# Designing a minibinder for a DUF4258 domain protein

This site on a DUF4258 domain-containing protein from Actinomycetota poses a mixed chemical problem. Its strands present valine, leucine and isoleucine side chains, while the neighbouring loops carry aspartate, serine and asparagine. A binder must cover the nonpolar surface and find partners for any polar groups it shields from water.

Target sequence: MKPVILASARKHGITDEDMLHAFRNAILESADDDITMVIGPNRHGNLIEVGLVRSNDNILIIHAMQARKKYLR

Starting design, a helical minibinder of 84 residues: SEKEKIKKKKKEKKKLFKKKDKMSAKEKKNLAYDLLALAVQMKEYGIEKKDIKEIIDFAYKLVKINPNIAKKLVEEVKKEVLSN

Here is the predicted structure of the unmutated complex.
């Protein structure tokens, strides 16, 4: 299932390809009611956080930026 | 073609929307998210704004009462896909 990327996810300058790389290779996942935050590497190995919502047919990526300390040990 | 696949998805989601009165709040939210994903794809493949607006209007009707993440995302996608 290929995620749909919203313009809101691009506002911090993370490329679509790096978002998808981190999503596919996520090392951490934290789920809230609607929002799932995944932590994974970009294509250069640097950790980014990717926020998404899931429906029955789709995954919508709504947020992406450099990984914040609160999601790391 | 990608346009033909998108038009088929629109027809399928419109059939689901006609059954919205039998849906729970969670089911309506899930359909609204699917409609937002569809609207973004319609914009990407050059579907006319009038057709995209119809899809956004359906999503609005599913979430209009509740000021939640889904309603906020409907507003954001509306700006994304219906602006110049």
């Amino acid at each position: 299932m290929k995620p749909v990327i919203l313009a809101s996810a691009r506002k911090h300058g993370i490329t679509d390809e790096d978002m998808l790389h981190a999503f596919r290779n996520a090392i951490l996942e934290s789920a809230d009611d609607d929002i799932t935050m995944v932590i994974g590497p970009n294509r250069h190995g640097n950790l980014i956080e990717v926020g998404l919502v899931r429906s029955n047919d789709n995954i919508l990526i709504i947020h992406a930026m450099q990984a914040r300390k609160k999601y790391l040990r | 073609s990608e346009k033909e696949k998108i038009k088929k998805k629109k027809k399928e989601k419109k059939k689901l929307f006609k059954k919205k009165d039998k849906m729970s709040a969670k089911e309506k939210k899930n359909l609204a998210y699917d409609l937002l994903a569809l609207a973004v794809q319609m914009k990407e493949y050059g579907i006319e704004k009038k057709d995209i607006k119809e899809i956004i209007d359906f999503a609005y009707k599913l979430v209009k009462i509740n000021p939640n993440i889904a309603k906020k995302l409907v507003e954001e996608v509306k700006k994304e896909v219906l602006s110049n």

All structures and outcomes here are computed predictions, not measurements, and real binding may differ. Each variant is made from, and compared with, the best design so far, called the reference. Residues belong to the binder unless identified as the target's.

1. In Q41R/E80Q, the original Q41 only grazes target V4, while E80 rests on target A7 and hydrogen-bonds to its backbone. The variant scores above the starting design and becomes the reference. R41 lies against target V4 and hydrogen-bonds to target N58 and the backbone of target K2. Q80 keeps the glutamate's contacts, and E76 gains a hydrogen bond to target S8. Arginine's reach and donor groups plausibly help, although neither replacement is tested alone.

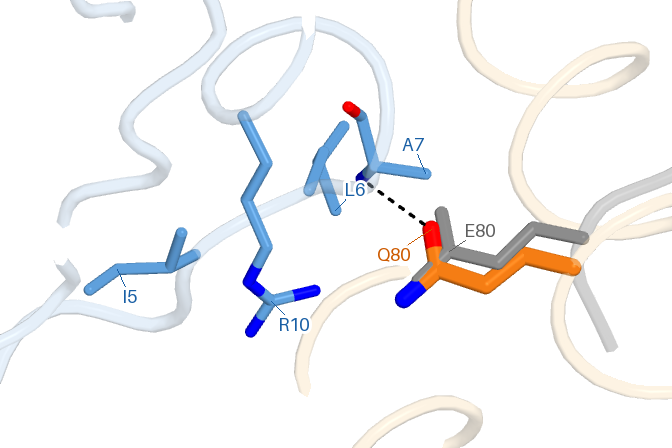
E80Q beside target I5, L6, A7 and R10, with the old side chain gray, the new one orange and target residues blue. Throughout, dashed lines are the polar contacts of just the one model drawn; only those that persist from model to model count as bonds in the text.

2. L16Q/E76L changes L16, which has no stable target contact, and E76, which touches target L6 and hydrogen-bonds to the side chain and backbone of target S8. The modelled interaction gets much weaker, and the reference stands. No reliable binding arrangement emerges. A leucine side chain cannot form hydrogen bonds, which may matter here, but Q16 could also disturb the binder's fold.

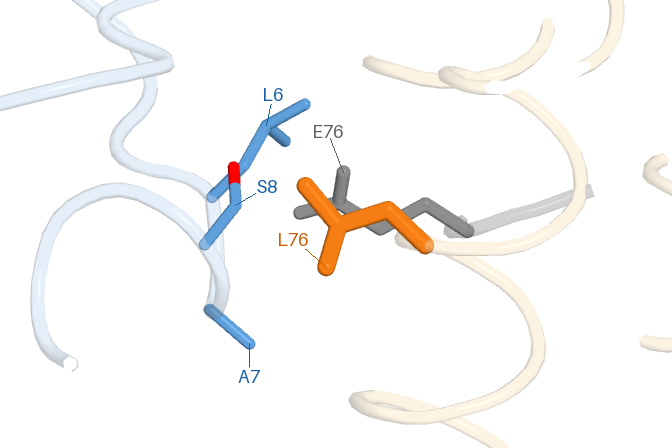
E76L laid onto the reference pose, with target L6, A7 and S8.

3. Y33Q/D34E alters neighbours on helix 2. Y33 lies against target V53, and binder D34 hydrogen-bonds to the target loop at S55, D57 and N58. The variant is far inferior by the score and is dropped. Its placement is uncertain, but glutamine probably covers the valine less well than a ring does, and glutamate's extra methylene may misalign the hydrogen bonds.

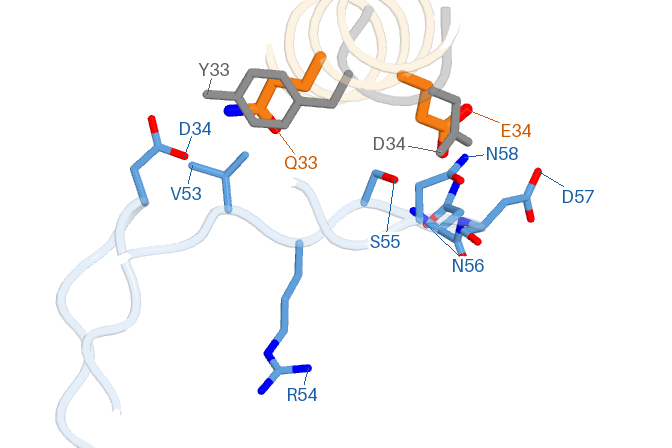
Y33Q/D34E on the reference pose, near target V53, S55, D57 and N58.

4. Before the replacements L36F/L73Q, L36 brushes target L60, and L73 sits against target V53 and I62. The pair is predicted to weaken binding greatly and is not kept. New contacts cannot be assigned. An amide probably suits these nonpolar residues poorly, and the larger F36 may add crowding.

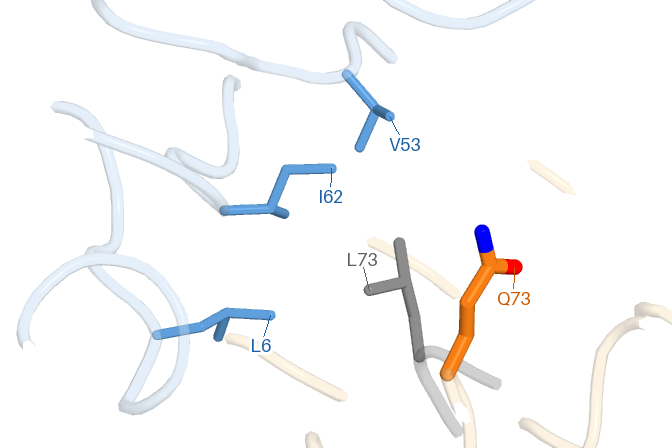
L73Q on the reference pose, facing target L6, V53 and I62.

5. A37R/Q80V replaces an alanine nestled among target V4, N58 and L60, and the glutamine that bonds to the backbone of target A7. It scores far below the reference and is discarded. The model finds no dependable pose. Arginine is probably too large for the alanine's space, while valine lacks a polar side chain for hydrogen bonding.

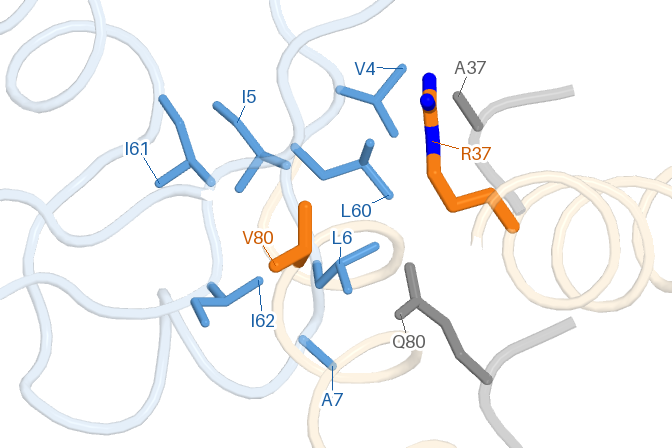
A37R/Q80V overlaid on the reference pose, with target V4, L6, A7 and L60.

6. Y33Q/L73F changes two residues that touch target V53, with L73 also reaching target I62. The modelled interaction becomes far weaker, so the reference stays. The complex is too uncertain to inspect. Phenylalanine preserves nonpolar character but may fit poorly; since Y33Q also appears in variant 3, losing the tyrosine could be enough.

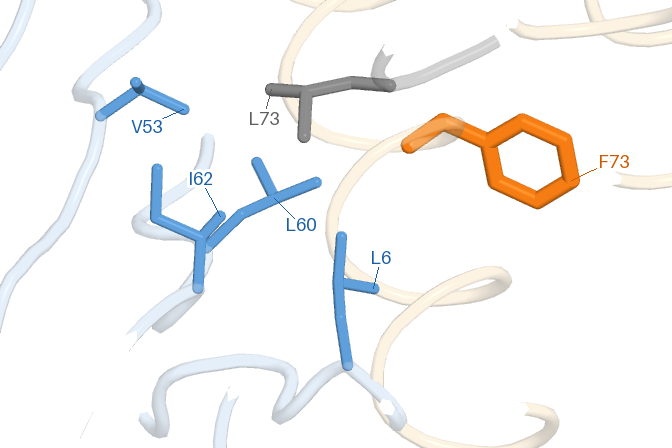
L73F on the reference pose, among target L6, V53, L60 and I62.

7. L73R/Q80E puts charges where leucine meets target V53 and I62 and glutamine meets target A7. By the score it is greatly inferior, and it is set aside. No trustworthy pose results. Burying arginine's charge against nonpolar side chains is the likelier problem, because glutamate at position 80 is accommodated in the starting design.

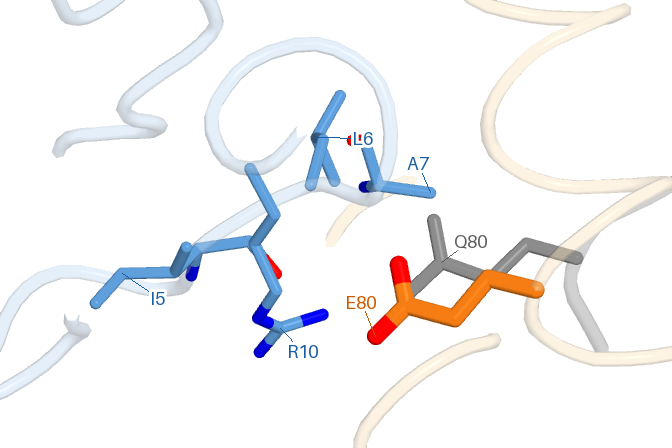
Q80E on the reference pose, beside target L6, A7 and R10.

8. I65E/K72M changes a loop residue and a helix 4 residue, neither in steady contact with the target. The pair is predicted to strengthen binding, and this variant becomes the reference, retaining Q41R/E80Q. Neither new side chain makes a lasting target contact, so their contacts do not explain the gain. An effect on the binder's own conformation is possible.

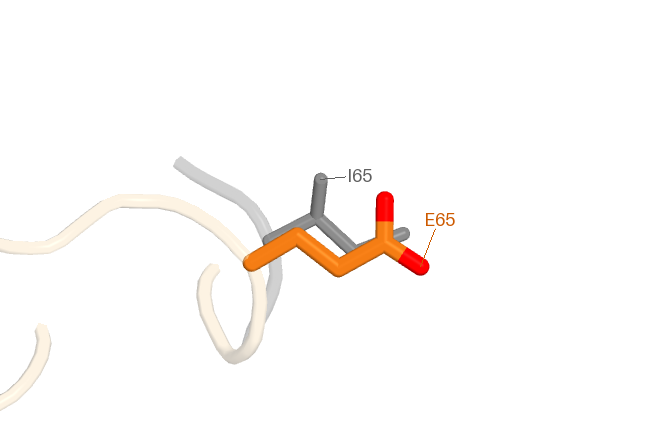
I65E, with no target residue near enough to be drawn.

9. K9G/V77A shortens K9, which just reaches target M1, and V77, which rests on target L6. The variant scores far below the reference and is rejected. Neither new residue holds a target contact. Binder D34 gains a hydrogen bond to target N56, but K13 loses its salt bridge to target D57, and Y33 and I69 lose contacts with target D34. Lost packing or a glycine-loosened helix may shift the whole interface.

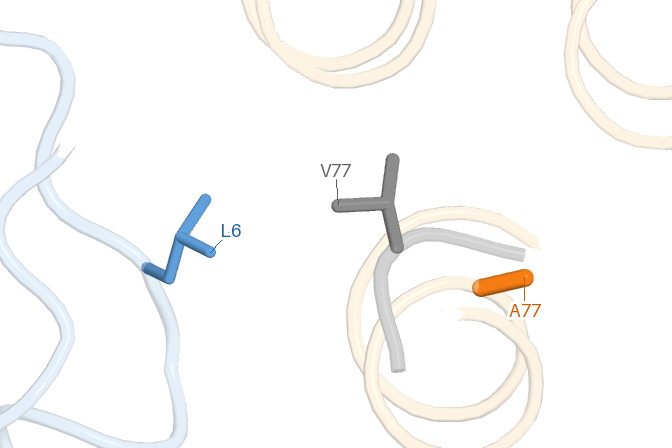
V77A beside target L6.

10. In A37L/R41N, both original residues touch target V4 and N58; A37 also meets target L60, and R41 reaches target M1 and K2. The modelled interaction weakens sharply, and neither replacement is retained. The binder cannot be placed with confidence. Leucine may hold the helix away from the target, while asparagine is probably too short to reproduce arginine's contacts.

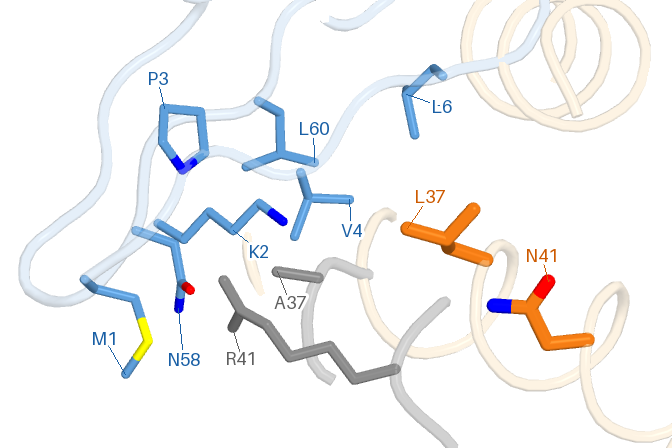
A37L/R41N on the reference pose, with target M1, K2, V4, N58 and L60.

11. R41W/L73Y introduces rings where R41 hydrogen-bonds to target K2 and N58 and where L73 covers target V53 and I62. The result is far inferior by the score, leaving the reference unchanged. Its contacts are unresolved. Tryptophan lacks arginine's flexible reach and multiple donors, and tyrosine may force bulk and a hydroxyl onto a nonpolar patch.

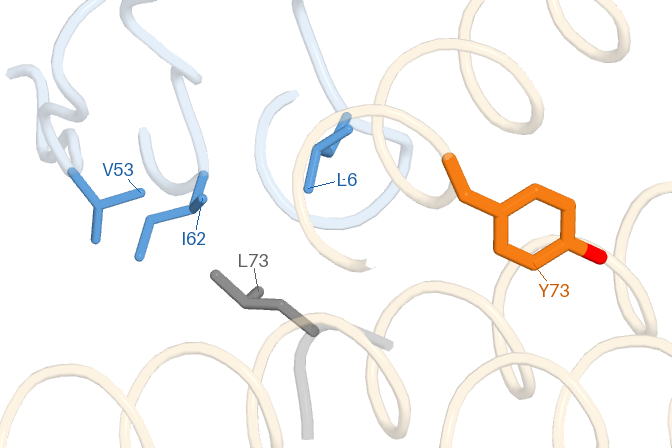
L73Y overlaid on the reference pose, near target L6, V53 and I62.

12. Y33R/A37M replaces a tyrosine that, in this reference, hydrogen-bonds to target D34 and lies on target V53 and S55, plus the alanine beside target V4 and L60. Binding is predicted to weaken greatly, and the variant is dropped. No clear pose is found. Although arginine could pair with the aspartate, it may not replace the ring's packing, and methionine probably overfills position 37.

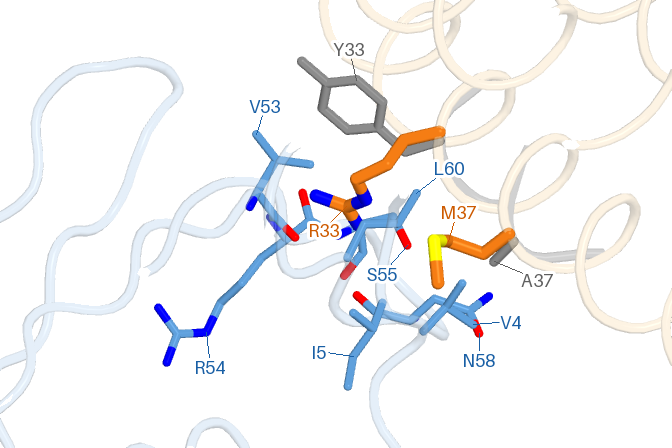
Y33R/A37M on the reference pose, with target V4, V53, S55 and L60.

13. Y33S/R41M changes the ring over target V53 and the arginine bonded to target K2 and N58. This variant scores far lower and is not adopted. Its geometry is uncertain, but each replacement preserves only part of the original chemistry, probably too little: serine offers a hydroxyl without the ring, and methionine offers length without hydrogen-bond donors.

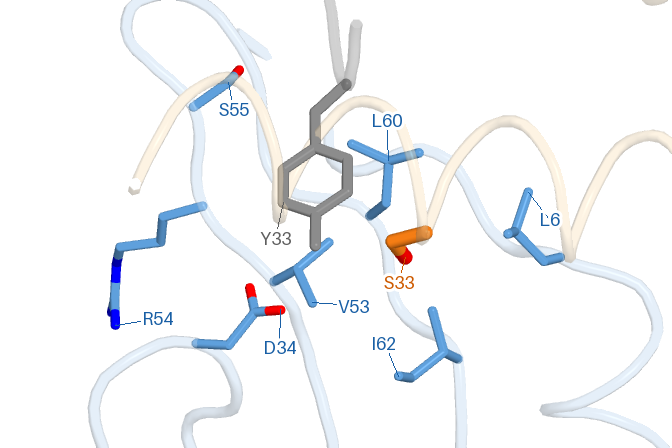
Y33S on the reference pose, near target D34, V53 and S55.

14. K29L/D34N neutralizes two binder charges. K29 forms a salt bridge with target D34, while binder D34 hydrogen-bonds to the target's S55–N58 loop, close to the like charge of target D57. The modelled interaction gets far weaker, and the reference holds. No dependable complex is predicted. Any relief of repulsion seems outweighed by losing the salt bridge, a carboxylate acceptor, or both.

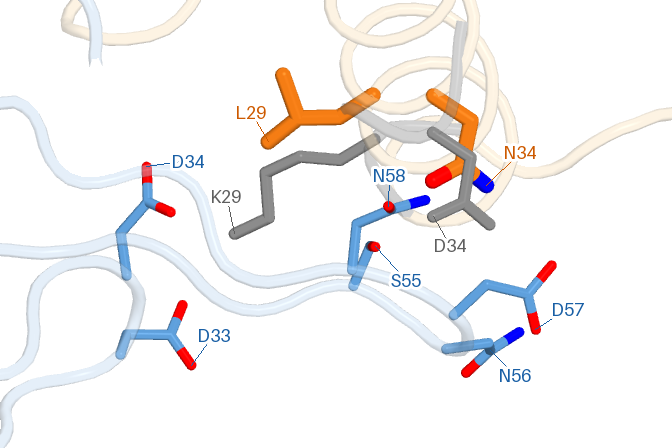
K29L/D34N on the reference pose, with target D33, D34 and S55 through N58.

15. K29H/L36E replaces the lysine paired with target D34 and the leucine at the edge of target L60. It is much inferior by the score and is discarded. The pose is unreliable. Histidine, shorter and mostly neutral, is probably a poor salt-bridge partner, and E36 may bring charge into nonpolar surroundings.

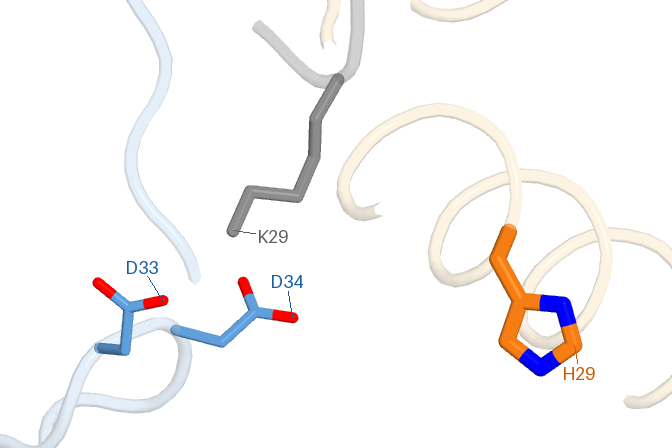
K29H on the reference pose, beside target D33 and D34.

16. In K9W/Q80W, the original K9 grazes target M1, and Q80 touches target L6 and A7, bonding to the latter's backbone. The variant scores below the reference and is not kept. W9 makes no steady contact, and W80 keeps only the packing against target A7. The K13 salt bridge and binder D34 hydrogen bond to target D57 disappear, as does A37's contact with target L60. The bulky rings may change how the binder sits.

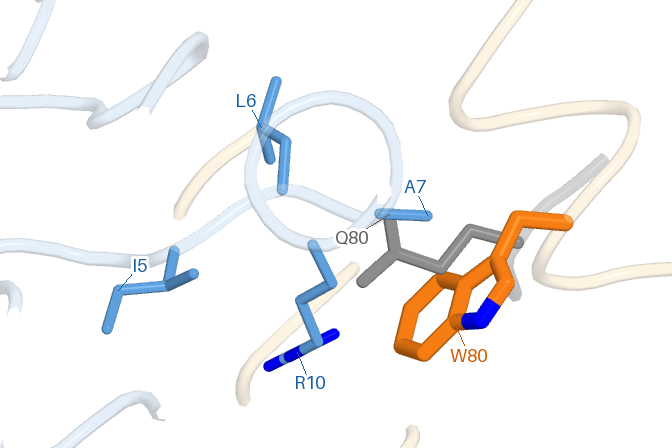
Q80W with target I5, L6, A7 and R10.

17. I69Y/E76N changes I69, which leans on target D34 and I35, and E76, which touches target L6 and hydrogen-bonds to target A7 and S8. The pair is predicted to weaken binding severely and is set aside. New contacts cannot be trusted. Asparagine, like leucine in variant 2, lacks glutamate's reach and charge, and tyrosine may crowd the target loop.

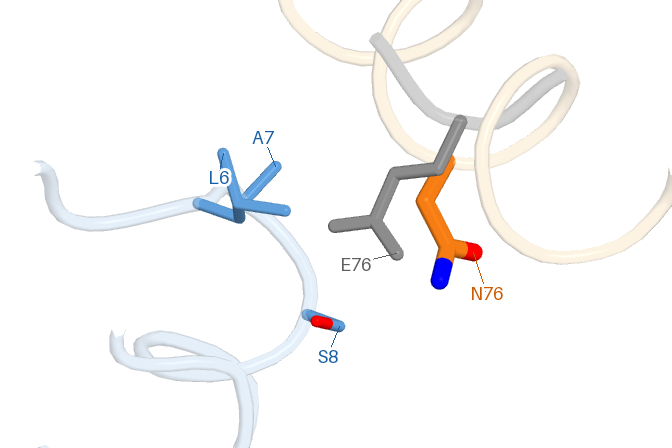
E76N on the reference pose, near target L6, A7 and S8.

18. K29Y/A37L replaces the salt-bridge partner of target D34 and the alanine tucked against target V4, N58 and L60. The modelled interaction is much weaker, so the reference remains. No well-defined pose emerges. Tyrosine cannot supply the charge, and crowding at position 37 would be consistent with variants 5, 10 and 12.

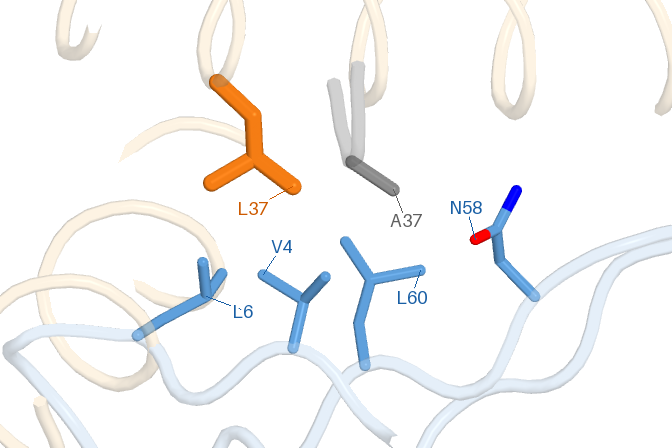
A37L on the reference pose, among target V4, L6, N58 and L60.

The best design is variant 8, carrying Q41R/I65E/K72M/E80Q. It scores far above the starting design, and its interface is predicted with confidence.

Final sequence: SEKEKIKKKKKEKKKLFKKKDKMSAKEKKNLAYDLLALAVRMKEYGIEKKDIKEIIDFAYKLVKENPNIAKMLVEEVKKQVLSN

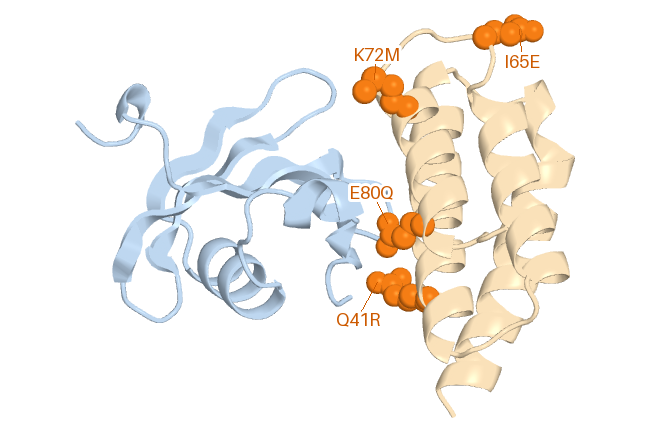
The final complex, with the target pale blue, the binder pale orange and side chains that differ from the start as orange spheres.

The predictions favor a closely fitted nonpolar core on helices 2 and 4, although paired replacements make each positional preference an inference. Position 37 should stay small against target V4 and L60, with V40 alongside. Tyrosine suits position 33, where it covers target V53 and bonds to target D34. Aliphatic side chains complete the core: I69 on target I35, L73 on target V53 and I62, and V77 on target L6.

Around this core, the predictions favor polar groups of suitable length and charge. Lysines at 13 and 29 pair with target D57 and D34, aspartate at 34 engages the target's S55–N58 loop, and arginine at 41 links target K2 and N58. Glutamate at 76 and glutamine at 80 meet target A7 and S8, while E65 and M72 are favored together without a direct contact. The changes to avoid are enlarging position 37, removing the ring at 33, placing polar or aromatic residues at 73, trimming 77, and giving up the surrounding hydrogen bonds and salt bridges for nonpolar bulk.